User: The target is the Head Tail Connector Protein from unclassified Caudoviricetes.

Target sequence: MTNYTDYDFYKNIYKGDMPETDFNKVIVRASYEVQKNIFNRDIKGYEDEVQMATCSVADILLKVEQLENKKDTILSNNNLKSESVGDYSRTFDTLGIDNVNVEISNQKEKIKEKLRRYLLHTGLLYRGV

Starting nanobody, numbered sequentially along the chain: QVQLQESGGGSVQAGGSLKLSCAASGRTFSTYSIGWFRQAPGQDREFVATIYRLGYTYYADSVKGRFTISRDNAKNTGYLQMNSLKPEDTAVYYCAATRFGSASRPSSADYWGQGTQVTVSS

Predicted structure:
């Protein structure tokens, strides 16, 4: 699958802040996410909207990756602290995981909001029922 | 199928202004980005400015603040307002239409105009 946009567009048109190395990590997944939500439709006539949408999804996916890494760090600390303060310490670490999971869910909902913002008027999101 | 024709070139003294036009014929170019590129003798074709269908603009660093790109989709025409011209701006200016990809790269252009000469005297 060819990516829907590139770093030149992300940096210079969308005005994104992520470094190119981070963009390269997420651009394939961002393009795939957009492709699924438009049901593999031909984007002819809507290339600008699809590029903007893909850039916004790329930002969100980078944030999700960062949150997933944070969760991994908390889980490692749980293993190291399991006996330090007993149940109190363990309960506190569980709330940290829950807070991160809520934020991941919020970021994934933002993908739908961004797709509607850029693509709703195009008809590309129509589900056909 | 899209044919592009530049106009508005000419000679001016340094500090002067010119406005280039890029008229499209054959089909509407309302679905294309409009770009301007320039080529001085013995140089590679260089990006100047682009305007996307939705109005997003991007400029080469060498022209920021001096040049303004615009478009009128009803007239199938793009414009490049060039102010504070310098001798270094002397070149043949080409209009390009790009449907997909980075409109700042010559390799992404689908259609090219024939070019218009701009000469800036010191």
């Amino acid at each position: 699958m060819t990516n829907y946009t590139d770093y030149d567009f992300y940096k210079n048109i969308y005005k994104g802040d992520m470094p190119e190395t981070d963009f390269n990590k997420v651009i394939v997944r961002a393009s795939y996410e957009v492709q699924k939500n438009i049901f593999n439709r031909d984007i002819k006539g809507y290339e600008d909207e699809v590029q903007m949408a893909t850039c916004s999804v790329a930002d969100i996916l980078l944030k999700v990756e960062q949150l997933e890494n944070k969760k991994d760090t908390i889980l490692s600390n749980n293993n190291l602290k399991s006996e330090s303060v007993g149940d109190y310490s363990r309960t506190f670490d569980t709330l940290g995981i829950d807070n991160v999971n809520v934020e991941i869910s919020n970021q994934k909902e933002k993908i739908k909001e961004k797709l509607r913002r850029y693509l709703l008027h195009t008809g590309l999101l129509y589900r056909g029922v | 199928q899209v044919q592009l024709q530049e106009s508005g070139g000419g000679s001016v003294q340094a500090g002067g202004s010119l406005k280039l036009s890029c008229a499209a014929s054959g089909r509407t170019f309302s679905t294309y980005s409009i770009g301007w590129f320039r080529q001085a003798p013995g140089q590679d074709r260089e990006f100047v400015a682009t305007i996307y269908r939705l109005g997003y603009t991007y400029y080469a660093d060498s022209v920021k603040g001096r040049f303004t790109i615009s478009r009128d989709n009803a007239k199938n025409t793009g414009y490049l307002q060039m102010n504070s011209l310098k001798p270094e701006d002397t070149a043949v200016y080409y209009c390009a239409a790009t449907r997909f990809g980075s409109a700042s790269r010559p390799s992404s252009a689908d259609y090219w105009g024939q070019g218009t000469q701009v000469t800036v005297s010191s």

Reply: Every structure and binding outcome here is a computed prediction, not a measurement.

User: What does S102T do in the nanobody's CDR3?

Reply: Predicted binding is essentially unchanged. S102 only grazes the target's D6 and D8, while threonine hydrogen-bonds to D6 and rests against D8. These contacts bring no clear benefit, so the starting design remains the parent, the best so far on which each mutant is built.

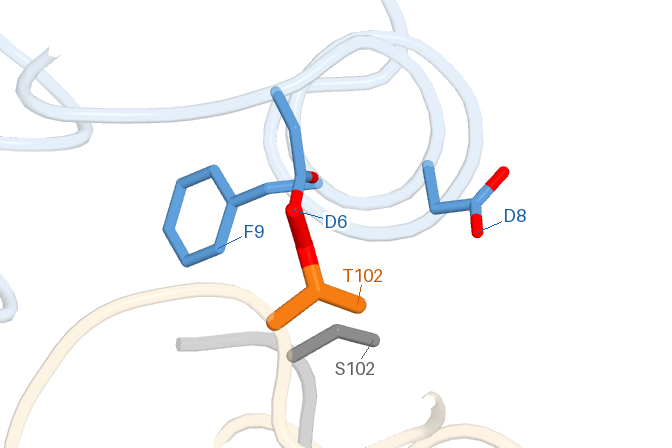
S102T near target D6, D8 and F9, with the old side chain gray, the new one orange and the target's residues blue. Each close-up shows one of several predicted models, with close polar atoms joined by dashes; a bond that most other predictions lack is treated as absent in the text.

User: What about L54K in CDR2?

Reply: That is a predicted loss. L54 lies against the target's D48 and E49, and its backbone hydrogen-bonds to D48. Lysine might seem a natural partner for these acids, but the mutant has no reliable modelled pose. Leucine's fit may matter more than added charge, and it stays.

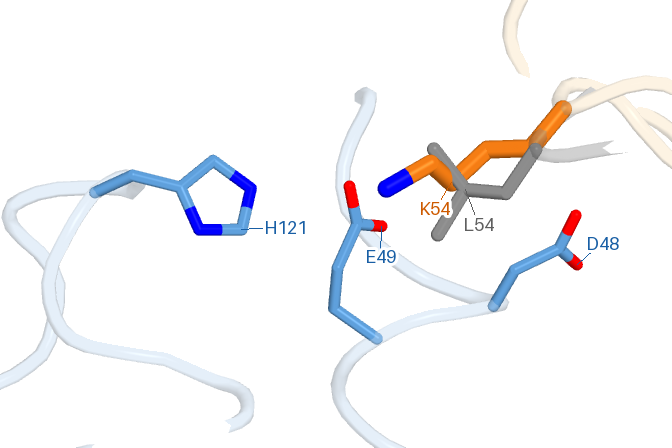
L54K with target D48, E49 and H121.

User: And S108N, in CDR3?

Reply: Predicted binding is stronger. S108 has no consistent contact with the target, and asparagine only brushes its D6. However, the binder's S102 gains a hydrogen bond to D6, so the benefit may come indirectly, through how the loop sits. This mutant becomes the parent.

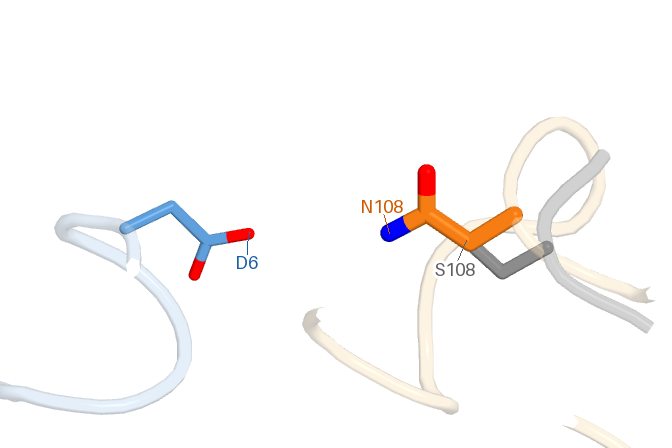
S108N beside target D6.

User: How does R53Y in CDR2 fare?

Reply: It gives a predicted loss. R53 forms a salt bridge with the target's E49 and hydrogen-bonds to the backbone of G45. Tyrosine does neither, retaining just the bond from its own backbone to target D48. Contacts also shift elsewhere, but losing a positive charge beside this acidic helix is the likely cost. R53 is kept.

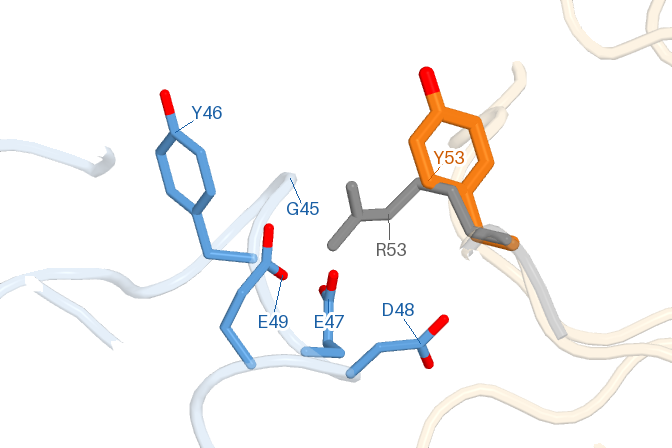
R53Y with the target stretch from G45 to E49.

User: What happens with S102F?

Reply: The result is a predicted gain. In the parent, S102 hydrogen-bonds to the target's D6 and the backbone of F9. Phenylalanine trades those bonds for packing against D8, N12 and I13 on the target helix. The binder's F100 also reaches target Q51, and R105 adds a salt bridge to D6. The ring's packing and these adjustments may together outweigh the lost bonds. F102 joins N108 in the parent.

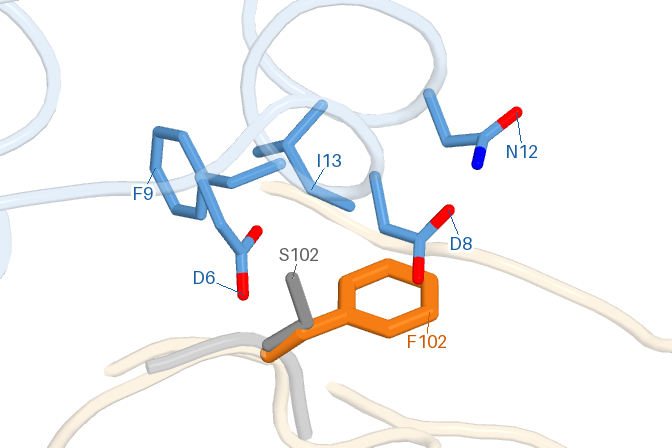
S102F among target D6, D8, F9, N12 and I13.

User: Does P106L, also in CDR3, change anything?

Reply: There is no appreciable predicted change. Neither proline nor leucine makes lasting contact with the target, and the loop appears to tolerate either. The parent keeps P106.

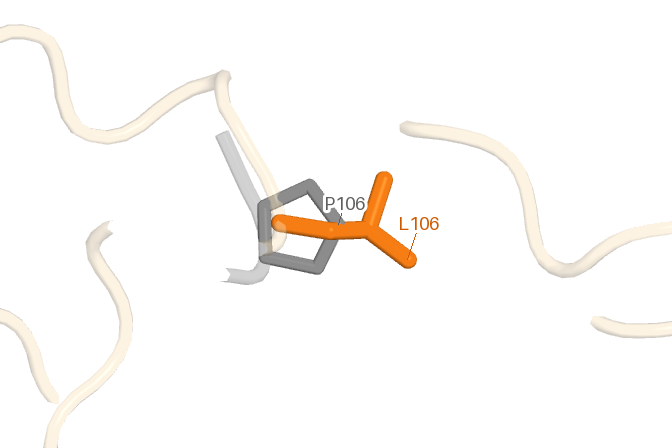
P106L, with no target residue near enough to draw.

User: What if Y58F removes a hydroxyl from CDR2?

Reply: Predicted binding is weaker. Both rings sit against the target's N12 and I13, but only tyrosine hydrogen-bonds to N12. The binder's R105 also loses its salt bridge to target D6. The hydroxyl seems to contribute something packing alone cannot, so Y58 stays.

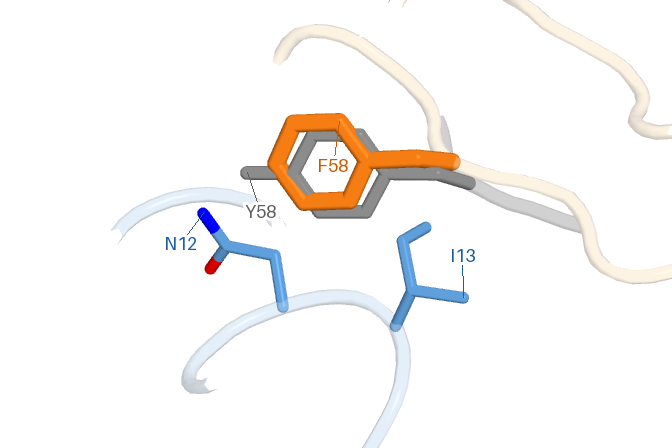
Y58F against target N12 and I13.

User: And a larger ring nearby, Y56W?

Reply: This mutant shows a predicted loss. Y56 covers the target's I13 and M52, and tryptophan extends that to F9 and D48. Meanwhile, the binder's F100 loses contact with target Q51, and R105 its salt bridge to D6. The extra bulk may shift the nanobody at CDR3's expense. The edit is dropped.

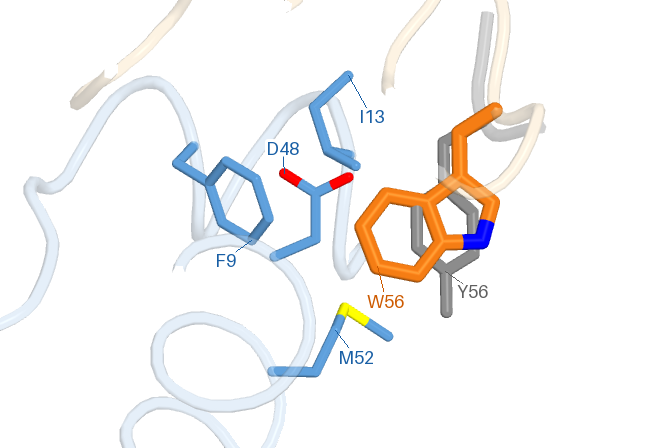
Y56W with target F9, I13, D48 and M52.

User: What does R99L do in CDR3?

Reply: It causes a large predicted loss. R99 forms a salt bridge with the target's E47, which the shorter, uncharged leucine cannot replace. No trustworthy pose emerges for the mutant, suggesting that this charge pair helps anchor the nanobody. R99 remains.

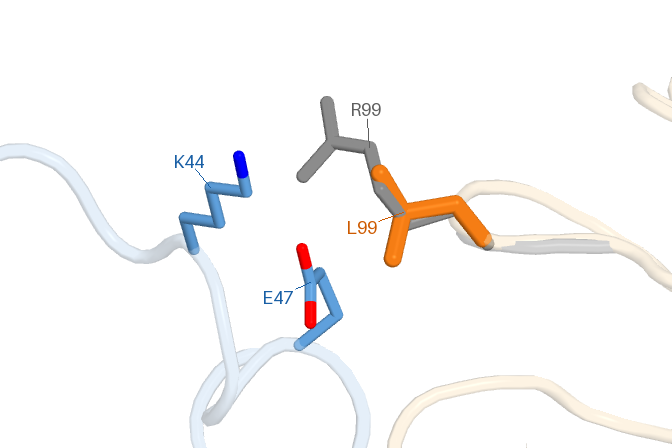
R99L laid onto the parent's pose, near target K44 and E47.

User: What about T57I, F100L and F102S together?

Reply: Predicted binding is stronger. Position 57 in CDR2 makes no persistent target contact as either residue. L100 retains phenylalanine's packing on the target's Y4, E47 and Q51 but gives up I43. The restored S102 leaves target N12 and I13, lies against D8 and F9, and hydrogen-bonds through its backbone to D6. The binder's R105 now packs against D6 too, and N108 hydrogen-bonds to it.

A closer fit around target D6 may explain the gain, but no single edit can be credited, and this does not show that serine alone beats phenylalanine. All three edits pass into the parent.

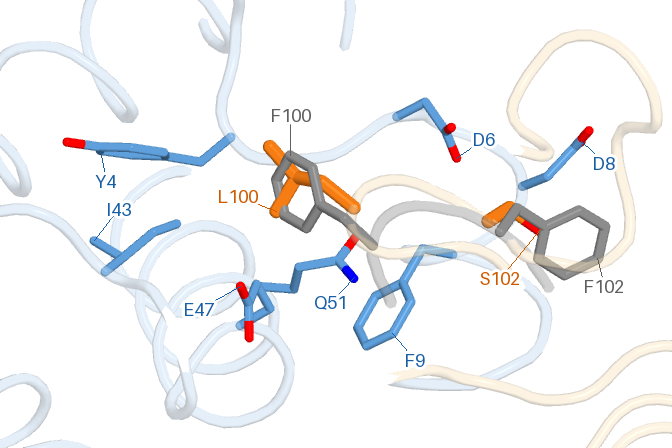
F100L and F102S with target Y4, D6, D8, F9, I43, E47 and Q51.

User: How does the combination T31R, Y52K and N108R do?

Reply: The predicted loss is large. In the parent, T31 in CDR1 touches the target's G45, Y52 in CDR2 packs against F9, I13 and D48, and N108 bonds to D6. The mutant has no dependable pose in which to compare contacts. Lysine plausibly suits the greasy patch around F9 and I13 poorly, though any of the edits could contribute. None is kept.

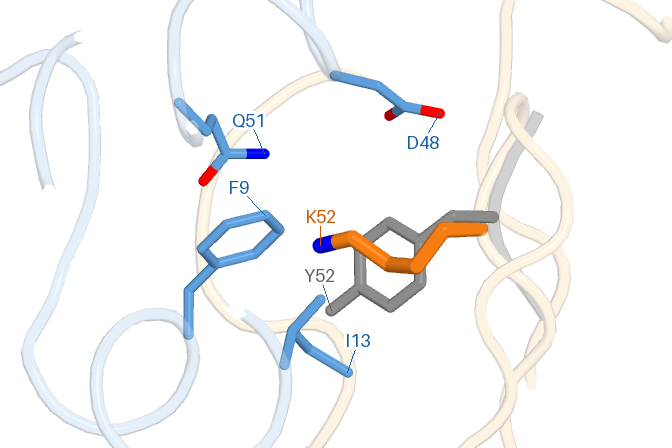
Y52K laid onto the parent's pose, with target F9, I13, D48 and Q51.

User: And Y52L with Y56R and G101Q?

Reply: Predicted binding is much weaker. The parent's Y52 and Y56 together cover the target's F9, I13 and M52, while the backbone of G101 hydrogen-bonds to target Q51. This mutant removes both rings and adds a side chain at 101, and its placement becomes uncertain. Lost packing or crowding could be responsible, but the effects cannot be separated. The parent stands.

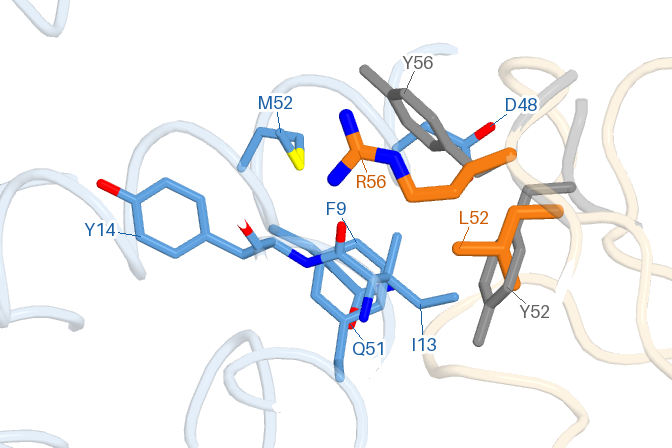
Y56R and Y52L laid onto the parent's pose, with target F9, I13, Y14, D48, Q51 and M52.

User: What does R27Y do in CDR1?

Reply: Predicted binding stays about level. R27 sits near the target's K44, which is also positive, whereas tyrosine makes no stable contact. Any repulsion it relieves seems minor, and the edit is not adopted.

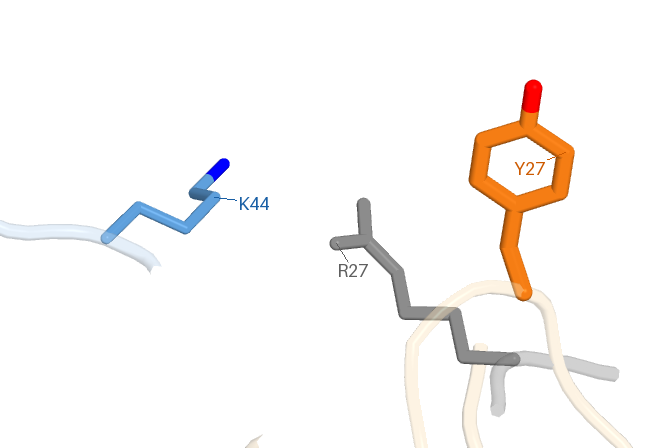
R27Y near target K44.

User: What comes of S33H, Y52P and N108H together?

Reply: A large predicted loss follows, with no convincing pose. In the parent, S33 in CDR1 grazes the target's D48, Y52 covers F9 and I13, and N108 bonds to D6. Proline removes the ring and could distort CDR2. Every mutant replacing Y52 fares badly, which hints at its importance, but each carries other edits too. These three are discarded.

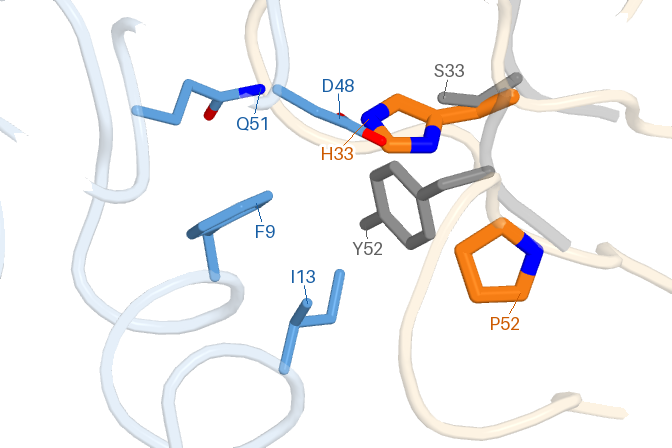
Y52P and S33H with target F9, I13, D48 and Q51.

User: What about G101A on its own?

Reply: Predicted binding weakens. Alanine preserves the backbone hydrogen bond to the target's Q51 and adds contact with D6, but the binder's R105 loses both its packing and its salt bridge there. Even a methyl group appears to disturb the arrangement around D6, so glycine stays.

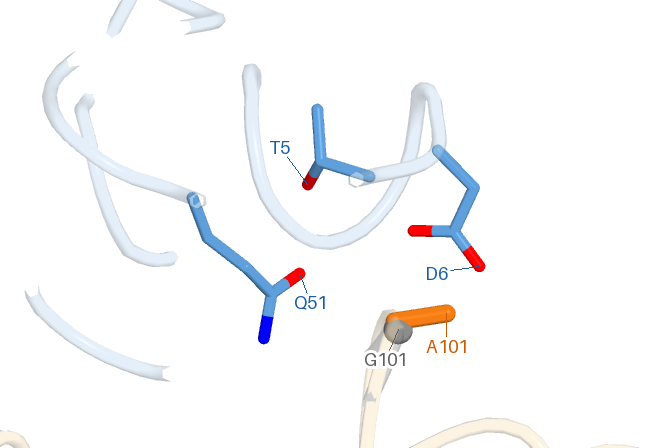
G101A with target T5, D6 and Q51.

User: And reversing a charge with R27D?

Reply: The prediction is much the same as for the parent. Aspartate removes the like charge near the target's K44 but forms no lasting salt bridge with it. As with tyrosine, this position seems too peripheral to matter much, and R27 remains.

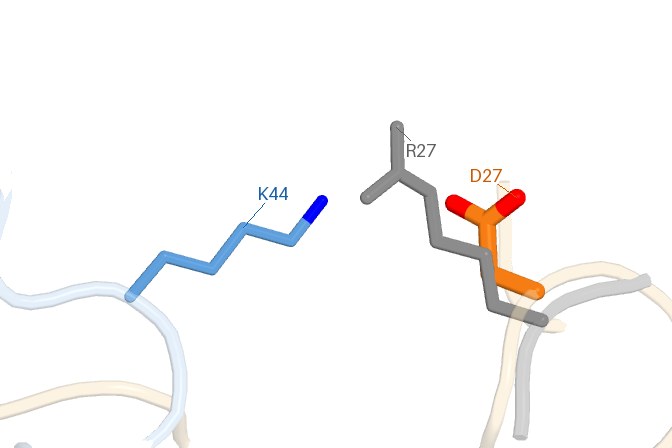
R27D near target K44.

User: How does S104R in CDR3 turn out?

Reply: It is a predicted loss. S104 barely reaches the target's D8, while arginine forms a salt bridge with it and hydrogen-bonds to N12. However, the binder's Y58 loses its own bond to N12, L100 shifts from target Y4 to I43, and R105 stops packing on D6. The new contacts seem to displace more useful ones, so S104 is retained.

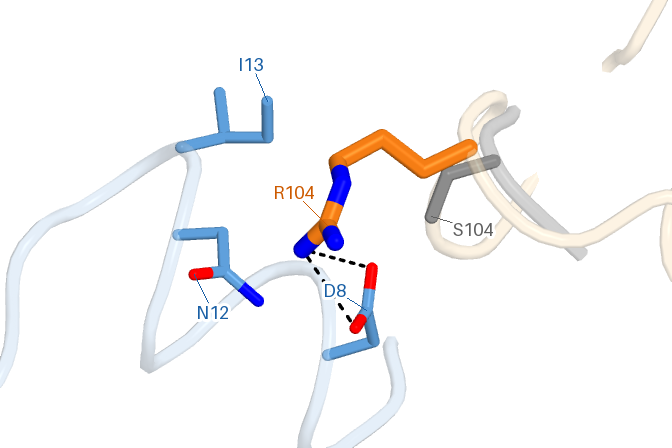
S104R with target D8, N12 and I13.

User: And its neighbor, R105Y?

Reply: Predicted binding is weaker. Tyrosine lies against the target's D6 and D8 as arginine does, but cannot form its salt bridges. The binder's S102 and S104 gain hydrogen bonds to D8, apparently too little to replace the charge pairing. R105 stays.

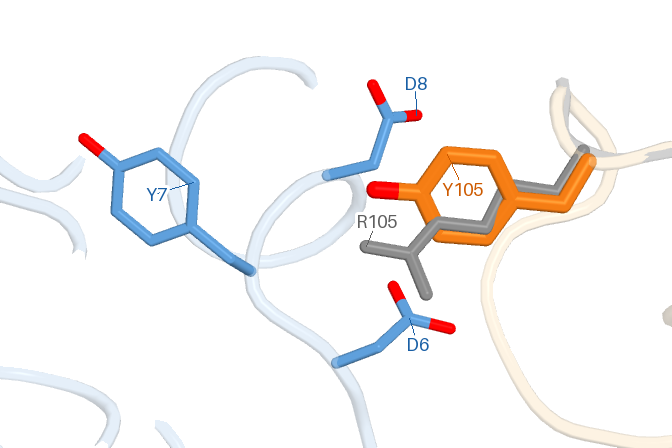
R105Y with target D6, Y7 and D8.

User: Which design is best overall, and what does this target want from a binder?

Reply: The best carries T57I, F100L and S108N, with position 102 back at serine. Its predicted binding is much stronger than the starting design's, and its interface is modelled with confidence.

Final sequence: QVQLQESGGGSVQAGGSLKLSCAASGRTFSTYSIGWFRQAPGQDREFVATIYRLGYIYYADSVKGRFTISRDNAKNTGYLQMNSLKPEDTAVYYCAATRLGSASRPSNADYWGQGTQVTVSS

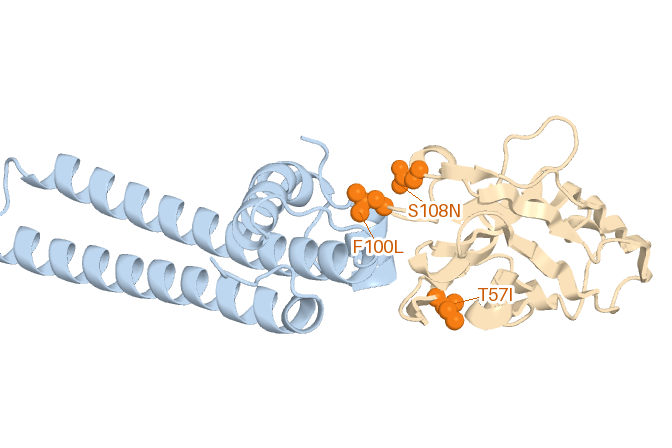
The whole final complex, with the target pale blue, the binder pale orange and side chains that differ from the start as orange spheres.

The predictions favor arginines placed against the target's acids: binder R99 at E47, R53 at E49, and R105 at D6 and D8. They also favor tyrosines over the target's F9, I13 and M52, with Y56 no bulkier, Y58 keeping its hydroxyl for target N12, and Y52 retained, although it is never changed alone. Leucine suits binder position 54, against target D48 and E49.

In CDR3, the favored arrangement has a hydrophobic residue at 100 against target Y4, E47 and Q51, glycine at 101, and asparagine at 108 near target D6. Position 102 accepts serine, threonine or phenylalanine depending on its surroundings, while 27 and 106 seem to matter little.

The predictions argue against removing those arginines, and against adding positive charge simply because an acid is nearby, as in L54K and S104R. They also disfavor extra bulk at 56 or 101, where new contacts come at the cost of existing ones.